The target is a bacterial protein containing a dinitrogenase iron-molybdenum cofactor biosynthesis domain. The site spans a helix, the loop that follows it, and neighboring strands and loops. The binder is an antibody Fv. All structures and outcomes here are computed predictions, and none was measured.

Target sequence: MKIVIISKAEYVAPRFDLATEVTIYSVISGRTKGEPRTVLLPGPSGDDLCGLILKEDANMIVCGGIEEEHYQYLVWKKIKVVDRVIGKTADVLSLALAGNLQAGAIVRGEVDGGSEK

Starting binder: VH: DVQLQESGPSLVKPSQTLSLTCSVTGDSVDSNYWSWIRKFPGNRLEYMGFVNDIGMIFYNPSLKSRISITRDTSKNQYYLDLNSVTTEDTATYYCANQNSPYWGQGTLVTVSA VL: DIVLTQSPATLSVTPGNSVSLSCRASQSVSIYLHWYQQKSHESPRLLIKYASTRLSGIPSRFSGSGSGTDFTLSINSVETEDFGMYFCQQVRDVPYTFGGGTKLEIK

Folding the sequences together gives this model.
Amino acid sequence: MKIVIISKAEYVAPRFDLATEVTIYSVISGRTKGEPRTVLLPGPSGDDLCGLILKEDANMIVCGGIEEEHYQYLVWKKIKVVDRVIGKTADVLSLALAGNLQAGAIVRGEVDGGSEK
Amino acid sequence: DVQLQESGPSLVKPSQTLSLTCSVTGDSVDSNYWSWIRKFPGNRLEYMGFVNDIGMIFYNPSLKSRISITRDTSKNQYYLDLNSVTTEDTATYYCANQNSPYWGQGTLVTVSA
Amino acid sequence: DIVLTQSPATLSVTPGNSVSLSCRASQSVSIYLHWYQQKSHESPRLLIKYASTRLSGIPSRFSGSGSGTDFTLSINSVETEDFGMYFCQQVRDVPYTFGGGTKLEIK
């Protein structure tokens, strides 16, 4: 199973249509298998990004803002889209694996458990 | 309202497969996350695993690959199979909708010769 | 696996008094902690989700607080219907884990 995060460095990219980077995670039984793979596009293109997502056989994507046209296309292709997500890719992935990532999530980093943030 | 009901045998012999059914009403097993949890004698709860809307599966490694969770969307049911049971698998088994108030009533399964 | 340690193991209380139950995680779970009540021969009942969000139909005398590693379930003015087992569960990371429970019993 593959989860694709539309990324910008260590964060979820704010805009799907402006993103040039994806991070691809292979997942088995709630854990990532091997190292994540980063794939770069030569420039921003929502259509090219959808093509890449399909080529990678993604089951689920996580992204920031996405235009309705691309959202509906990916859903029509049976890809789960969790959009409007803000946070670091590591934390976002962990919540996705735990079944606690919903569209619109603002994911806080893990700092000093229960103290200064 | 979502309702869940466990069904299956109450007695299973060691080395056999424990098979349980969860019947769901008020939501589709094709949506959200659907879990199996068990409670041992002595009040210890163990999360066994889930299946979700895109077919993602998690199995607790403590079950050492003895577990299988499957679903049948036409019957709106999901299933637990636990292979090669021992007396240590004696517990009350619950099906539950993850992160929500919806749990089944639980079914006691005794593993005994 | 994330270990949840509940204390005390048993808490005896006279109805009308207030109590606090502790749950400590071996590593941060942020706000991803639930509280359950389980009475004899019943299914667990979700009281509080995500550390502090009380479920609809749960009496206002129940409240949850904390984040990270230290969490508290508070029950103001305990009623006789409140005795039973209380469990915390973390849902930050798989496998989800439960605390060992606190038995709330009438004094």

Binder residues carry the prefix H: (heavy) or L: (light), and target residues carry none. Numbering is sequential along each chain, not an antibody scheme. Each mutant is made from, and compared with, the best design so far, called the template.

Q: H:I54 in CDR-H2 rests against M1, N59, M60 and K80. In CDR-H3, H:Q98 grazes A98 and G99, and H:N99 hydrogen-bonds to N100. What follows from I to A at position H:54, Q to Y at H:98 and N to Q at H:99?

A: Predicted affinity falls sharply, and no reliable pose emerges. Lost packing or a crowded CDR-H3 could be responsible, but the replacements cannot be separated.

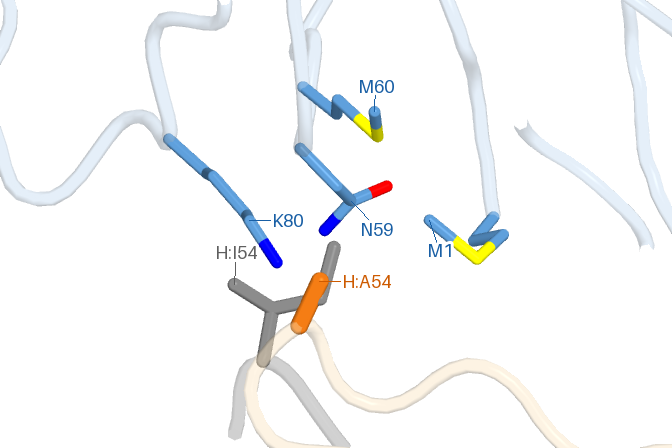
I to A at H:54 near M1, N59, M60 and K80, with the old side chain gray, the new one orange and target residues blue. Each close-up shows one of several predicted models, with close polar atoms joined by dashes; some don't hold up in repeat predictions, and the text doesn't count them.

Q: L:V94 in CDR-L3 lies against G30 and A98. What does V to P at position L:94 do?

A: Computed binding barely moves, and the template stays. Proline only brushes G30 and R31. H:Y33 gains hydrogen bonds to the A96 and L97 backbone while L:R92 loses S94 and L95, so gains may offset losses.

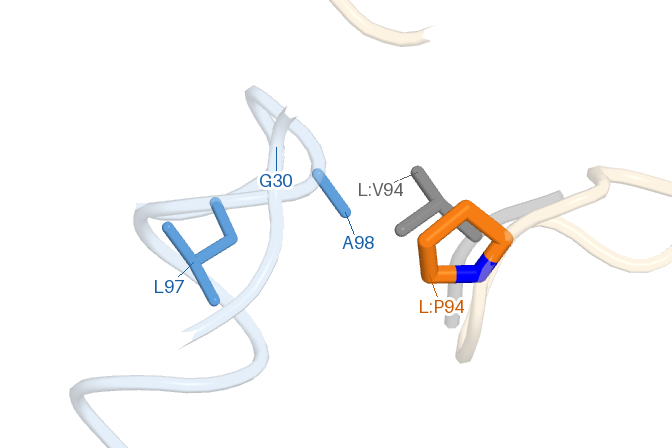
V to P at L:94, with G30, L97 and A98.

Q: H:M56 contacts M1, and L:Y50 hydrogen-bonds to N100. L:R92 forms salt bridges with D91 and E110 and also meets S94 and L95. How do M to T at position H:56, Y to N at L:50 and R to E at L:92 fare?

A: The mutant is strongly disfavored by the calculation, with no dependable pose. Glutamate facing acidic residues is a plausible cause, though the other replacements may contribute.

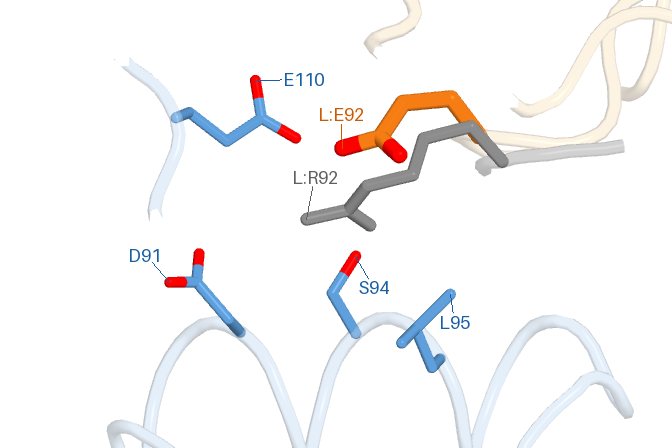
R to E at L:92, laid onto the template's pose, with D91, S94, L95 and E110.

Q: H:Y59 in CDR-H2 hydrogen-bonds to S29 through its backbone. What about Y to S at position H:59?

A: Predicted affinity rises, and this becomes the template. Serine hardly reaches S29, but H:M56 now contacts G30 and L97, and H:Y33 bonds to the A96 backbone. Despite some lost packing elsewhere, removing the ring may let the loop settle better.

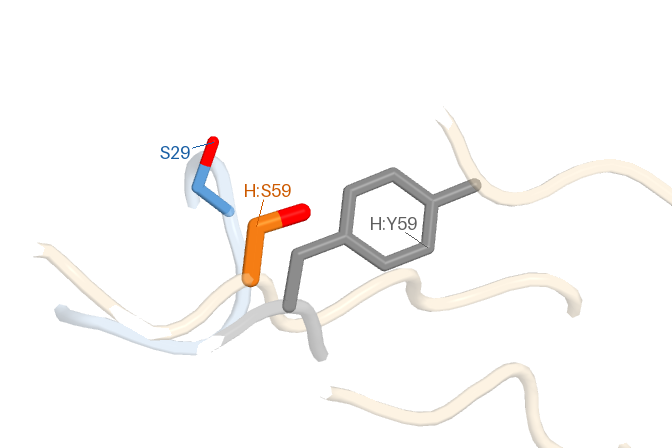
Y to S at H:59, beside S29.

Q: L:V94 now only skims G30, R31, L97 and A98. How does V to P at position L:94 fare on this template?

A: It ranks lower and is dropped. Proline just grazes G30. H:Y33 gains contact with L97, but L:R92 again loses S94 and L95. The trade resembles the earlier one, so contacts do not explain the different outcome.

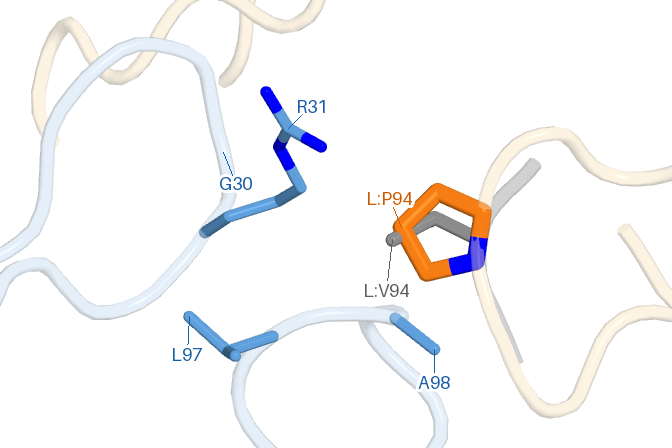
V to P at L:94, with G30, R31, L97 and A98.

Q: H:M56 lies against M1, G30 and L97, while L:S28 in CDR-L1 barely reaches E110. What comes of M to I at position H:56 with S to R at L:28?

A: Computed binding goes down. Arginine contacts E110 without a salt bridge. Isoleucine keeps M1 but trades G30 and L97 for V27, and H:I54 loses M1. Flexible methionine may fit better, though neither replacement is tested alone.

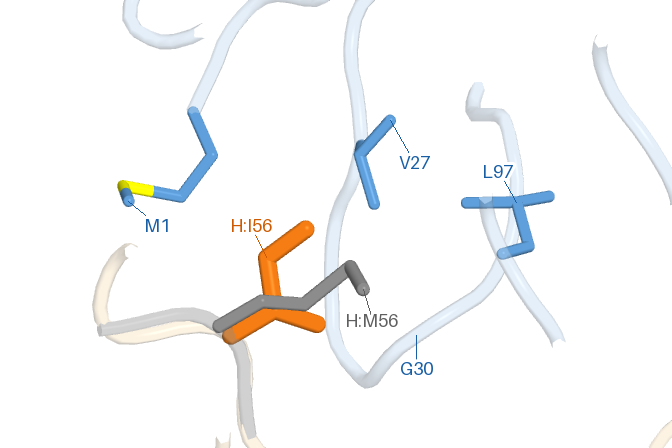
M to I at H:56, with M1, V27, G30 and L97.

Q: H:I54 sits against M1, M60 and K80. What does I to Y at position H:54 bring?

A: Predicted affinity decreases. Tyrosine touches the same residues, so the contacts give no clear reason. In this pose, its bulk appears to add nothing.

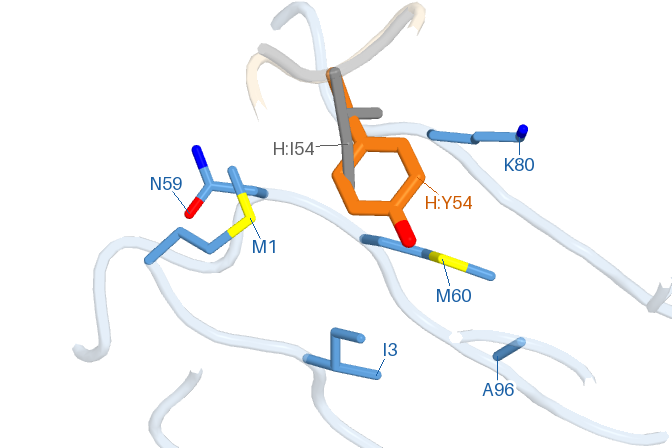
I to Y at H:54, with M1, M60 and K80.

Q: H:D53 forms a salt bridge with K80, and L:Y50 in CDR-L2 stacks against N100 and hydrogen-bonds to it. What happens with D to Y at position H:53 and Y to T at L:50?

A: The mutant ranks far lower and cannot be placed with confidence. It gives up both a charge partner for K80 and a ring beside N100, and either loss could matter.

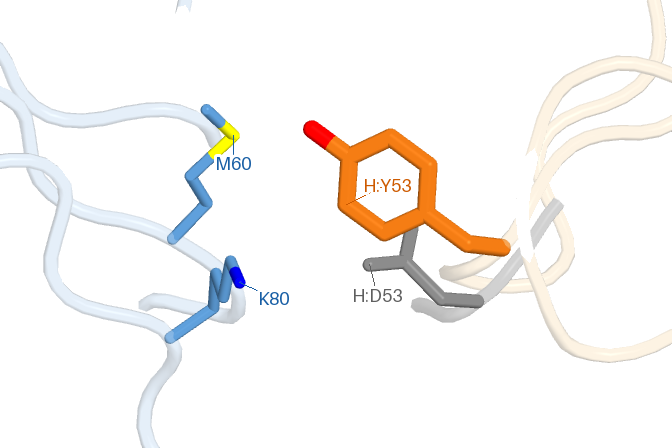
D to Y at H:53, with M60 and K80.

Q: L:R92 pairs with D91, hydrogen-bonds to S94 and leans on L95. How does R to K at position L:92 compare?

A: The ranking is essentially unchanged, so arginine stays. Lysine only brushes S94 and A98, while H:Y33 gains a bond to the L97 backbone. The salt bridge seems dispensable here, at least with the positive charge retained.

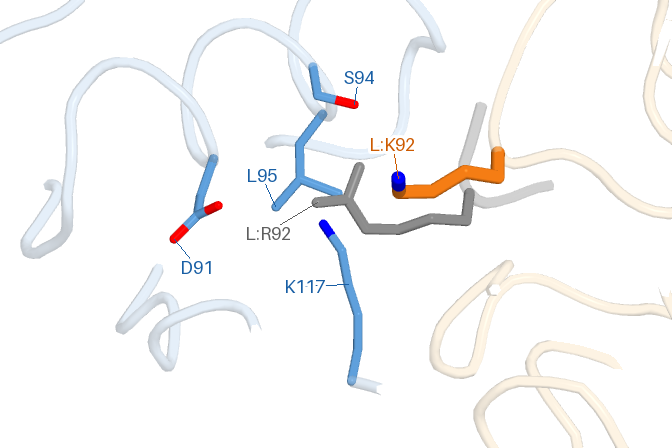
R to K at L:92, with D91, S94 and L95.

Q: H:I54 contacts M1, M60 and K80, and L:V94 skims G30, R31, L97 and A98. L:Y96 rests on A98 and bonds to its backbone. What results from I to Y at position H:54, V to P at L:94 and Y to R at L:96?

A: The combination is favored by the calculation and becomes the template. The pose shifts. H:Y54 now lies along K78, I79 and K80, L:P94 meets S94, L97 and A98, and H:F50 gains A98 and G99.

L:R96 bonds to the backbone of A98 and G99, near the helix end, where exposed carbonyls typically welcome a positive donor. Neither of the other replacements helped alone, so arginine may enable a pose that suits them, though this mutant cannot establish that.

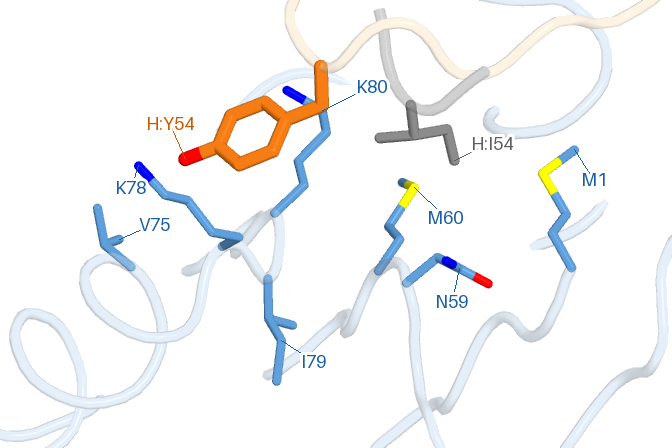
I to Y at H:54, with M1, M60, K78, I79 and K80.

Q: H:Q98 scarcely meets A98 and G99, while L:R92 pairs with D91 and bonds to S94. What is the effect of Q to N at position H:98 with R to K at L:92?

A: Predicted affinity increases, and both are carried forward. Asparagine bonds to the G99 backbone, lysine forms salt bridges with D91 and E110, and L:D93 picks up S94. The shorter amide may be better placed, but the credit cannot be divided.

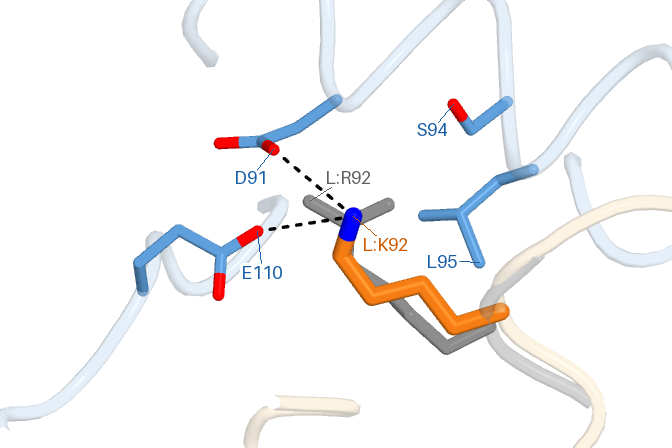
R to K at L:92, with D91, S94, L95 and E110.

Q: H:F50 in CDR-H2 covers L97, A98 and G99. What does F to R at position H:50 do?

A: Computed binding goes down steeply, leaving no credible pose. Arginine probably puts a charge on a largely nonpolar patch, close to the already positive L:R96.

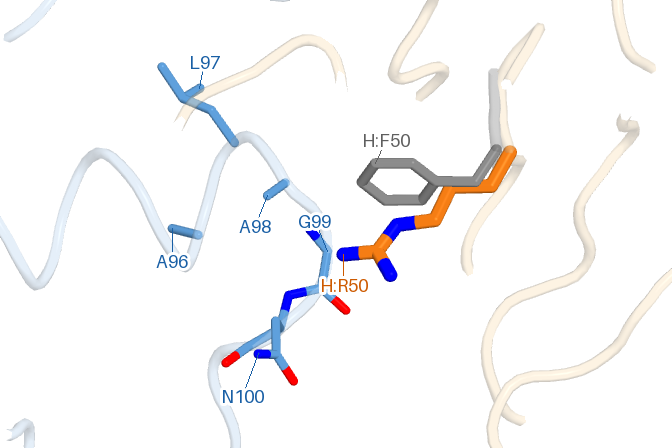
F to R at H:50, laid onto the template's pose, with L97, A98 and G99.

Q: H:Y54 runs along K78, I79 and K80. What about Y to H at position H:54?

A: Predicted affinity holds about level, and tyrosine stays. Histidine keeps only K80, and L:K92 loses its bridge to E110. A smaller ring against K80 appears sufficient in this pose.

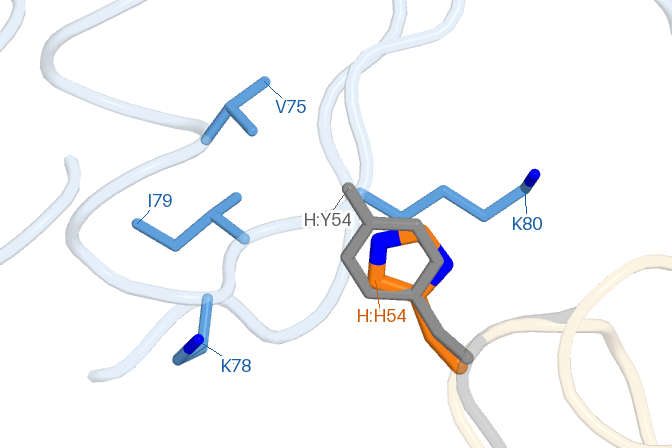
Y to H at H:54, with K78, I79 and K80.

Q: H:F50 lies over L97, A98 and G99, and H:N98 bonds to the G99 backbone. How do F to P at position H:50 and N to R at H:98 fare?

A: Predicted affinity falls a long way, and the pose is unresolved. Proline removes the ring and may distort the backbone, while arginine may crowd G99. Either could suffice.

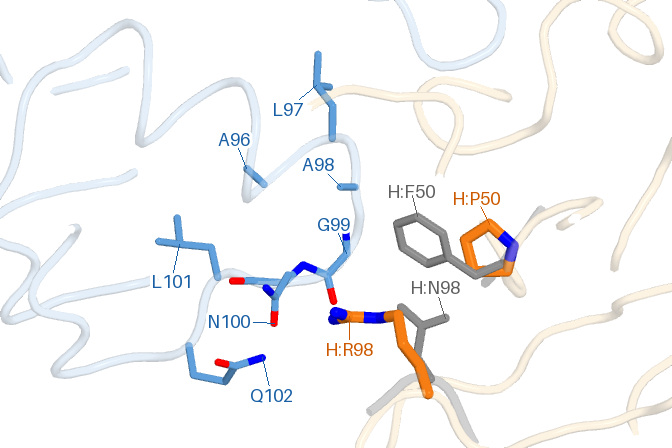
F to P at H:50 and N to R at H:98, laid onto the template's pose, with L97, A98, G99 and N100.

Q: L:R96 bonds to the backbone of A98 and G99. What follows from R to Y at position L:96, restoring the starting residue?

A: This single replacement ranks far lower. The pose shifts, and tyrosine rests on A98 without those bonds. H:F50 loses L97 and A98, and H:Y33 leaves K80 for the A96 and L97 backbone. Arginine therefore seems to hold the template's pose in place.

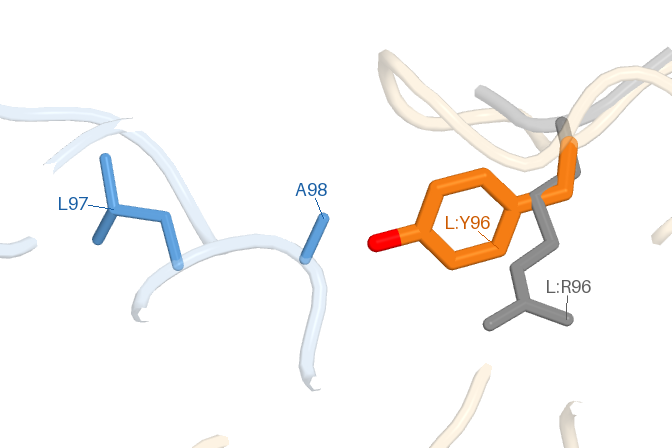
R to Y at L:96, with the old binder laid onto the new pose, beside L97 and A98.

Q: H:F58 contacts M1, G30 and L97, and L:I31 in CDR-L1 leans on R108. What comes of F to M at position H:58 with I to K at L:31?

A: The pair is disfavored by the calculation. Methionine trades G30 for V27, lysine finds no lasting partner, and L:S30 loses its bond to the G109 backbone. Repulsion from R108 is plausible, but losing the ring may also count.

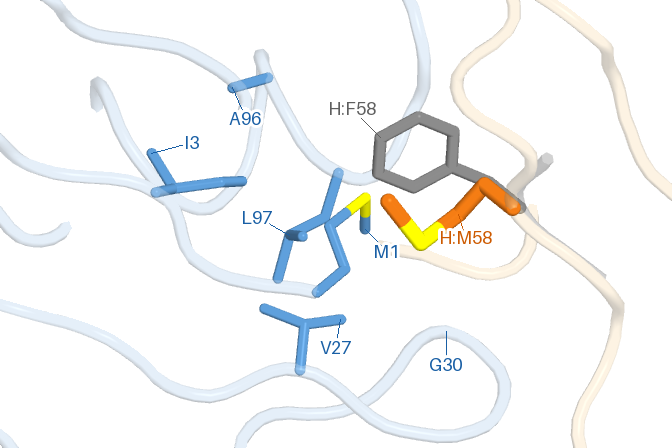
F to M at H:58, with M1, V27, G30 and L97.

Q: H:Y54 lies along K78, I79 and K80, while L:Y32 rests on L95 and bonds to the R108 backbone. What happens with Y to N at position H:54 and Y to S at L:32?

A: Predicted affinity decreases greatly, with no trustworthy pose. Both small polar side chains probably give up packing, and their separate costs are unknown.

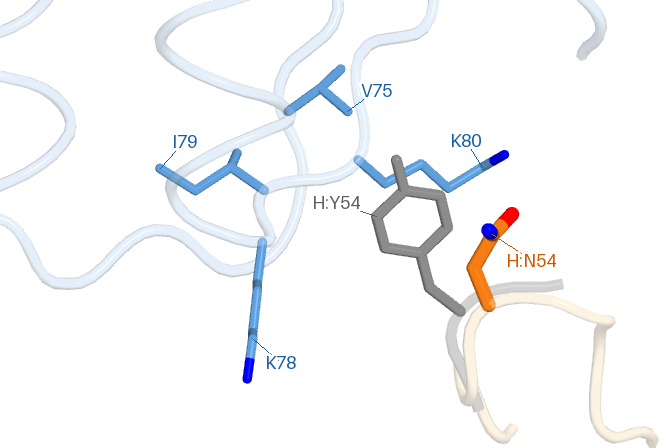
Y to N at H:54, laid onto the template's pose, with K78, I79 and K80.

The best design overall is the last template, which adds H:Y54, H:S59, H:N98, L:K92, L:P94 and L:R96 to the start. It ranks far higher than the starting binder, and its interface is predicted with confidence.

Final binder: VH: DVQLQESGPSLVKPSQTLSLTCSVTGDSVDSNYWSWIRKFPGNRLEYMGFVNDYGMIFSNPSLKSRISITRDTSKNQYYLDLNSVTTEDTATYYCANNNSPYWGQGTLVTVSA VL: DIVLTQSPATLSVTPGNSVSLSCRASQSVSIYLHWYQQKSHESPRLLIKYASTRLSGIPSRFSGSGSGTDFTLSINSVETEDFGMYFCQQVKDPPRTFGGGTKLEIK

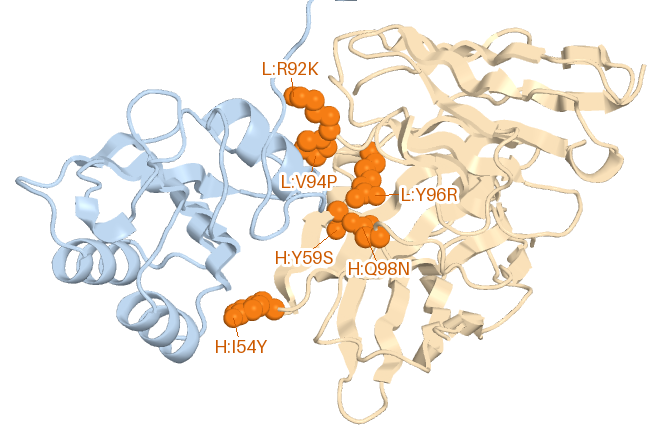
The final complex, with the target pale blue, the binder pale orange and the changed side chains as orange spheres.

The predictions favor a binder centered on L97, A98 and G99. The clearest preferences are arginine at L:96, bonding to the backbone there, and phenylalanine at H:50, covering the nonpolar surface. A small serine is favored over tyrosine at H:59, and the final pose accommodates tyrosine or histidine at H:54.

Mutants with several replacements give weaker support for short amides at H:98 and H:99, proline at L:94, aspartate at H:53 opposite K80, and a positive side chain at L:92 facing D91 and E110. They also suggest keeping tyrosines at L:32 and L:50 against L95 and N100, and nonpolar residues at H:56 and H:58 around M1.

The calculations argue against arginine at H:50 and tyrosine at L:96 in the final pose and, less certainly, against an acid at L:92 or lysine beside R108. A replacement disfavored in one pose can still belong to a favored design in another.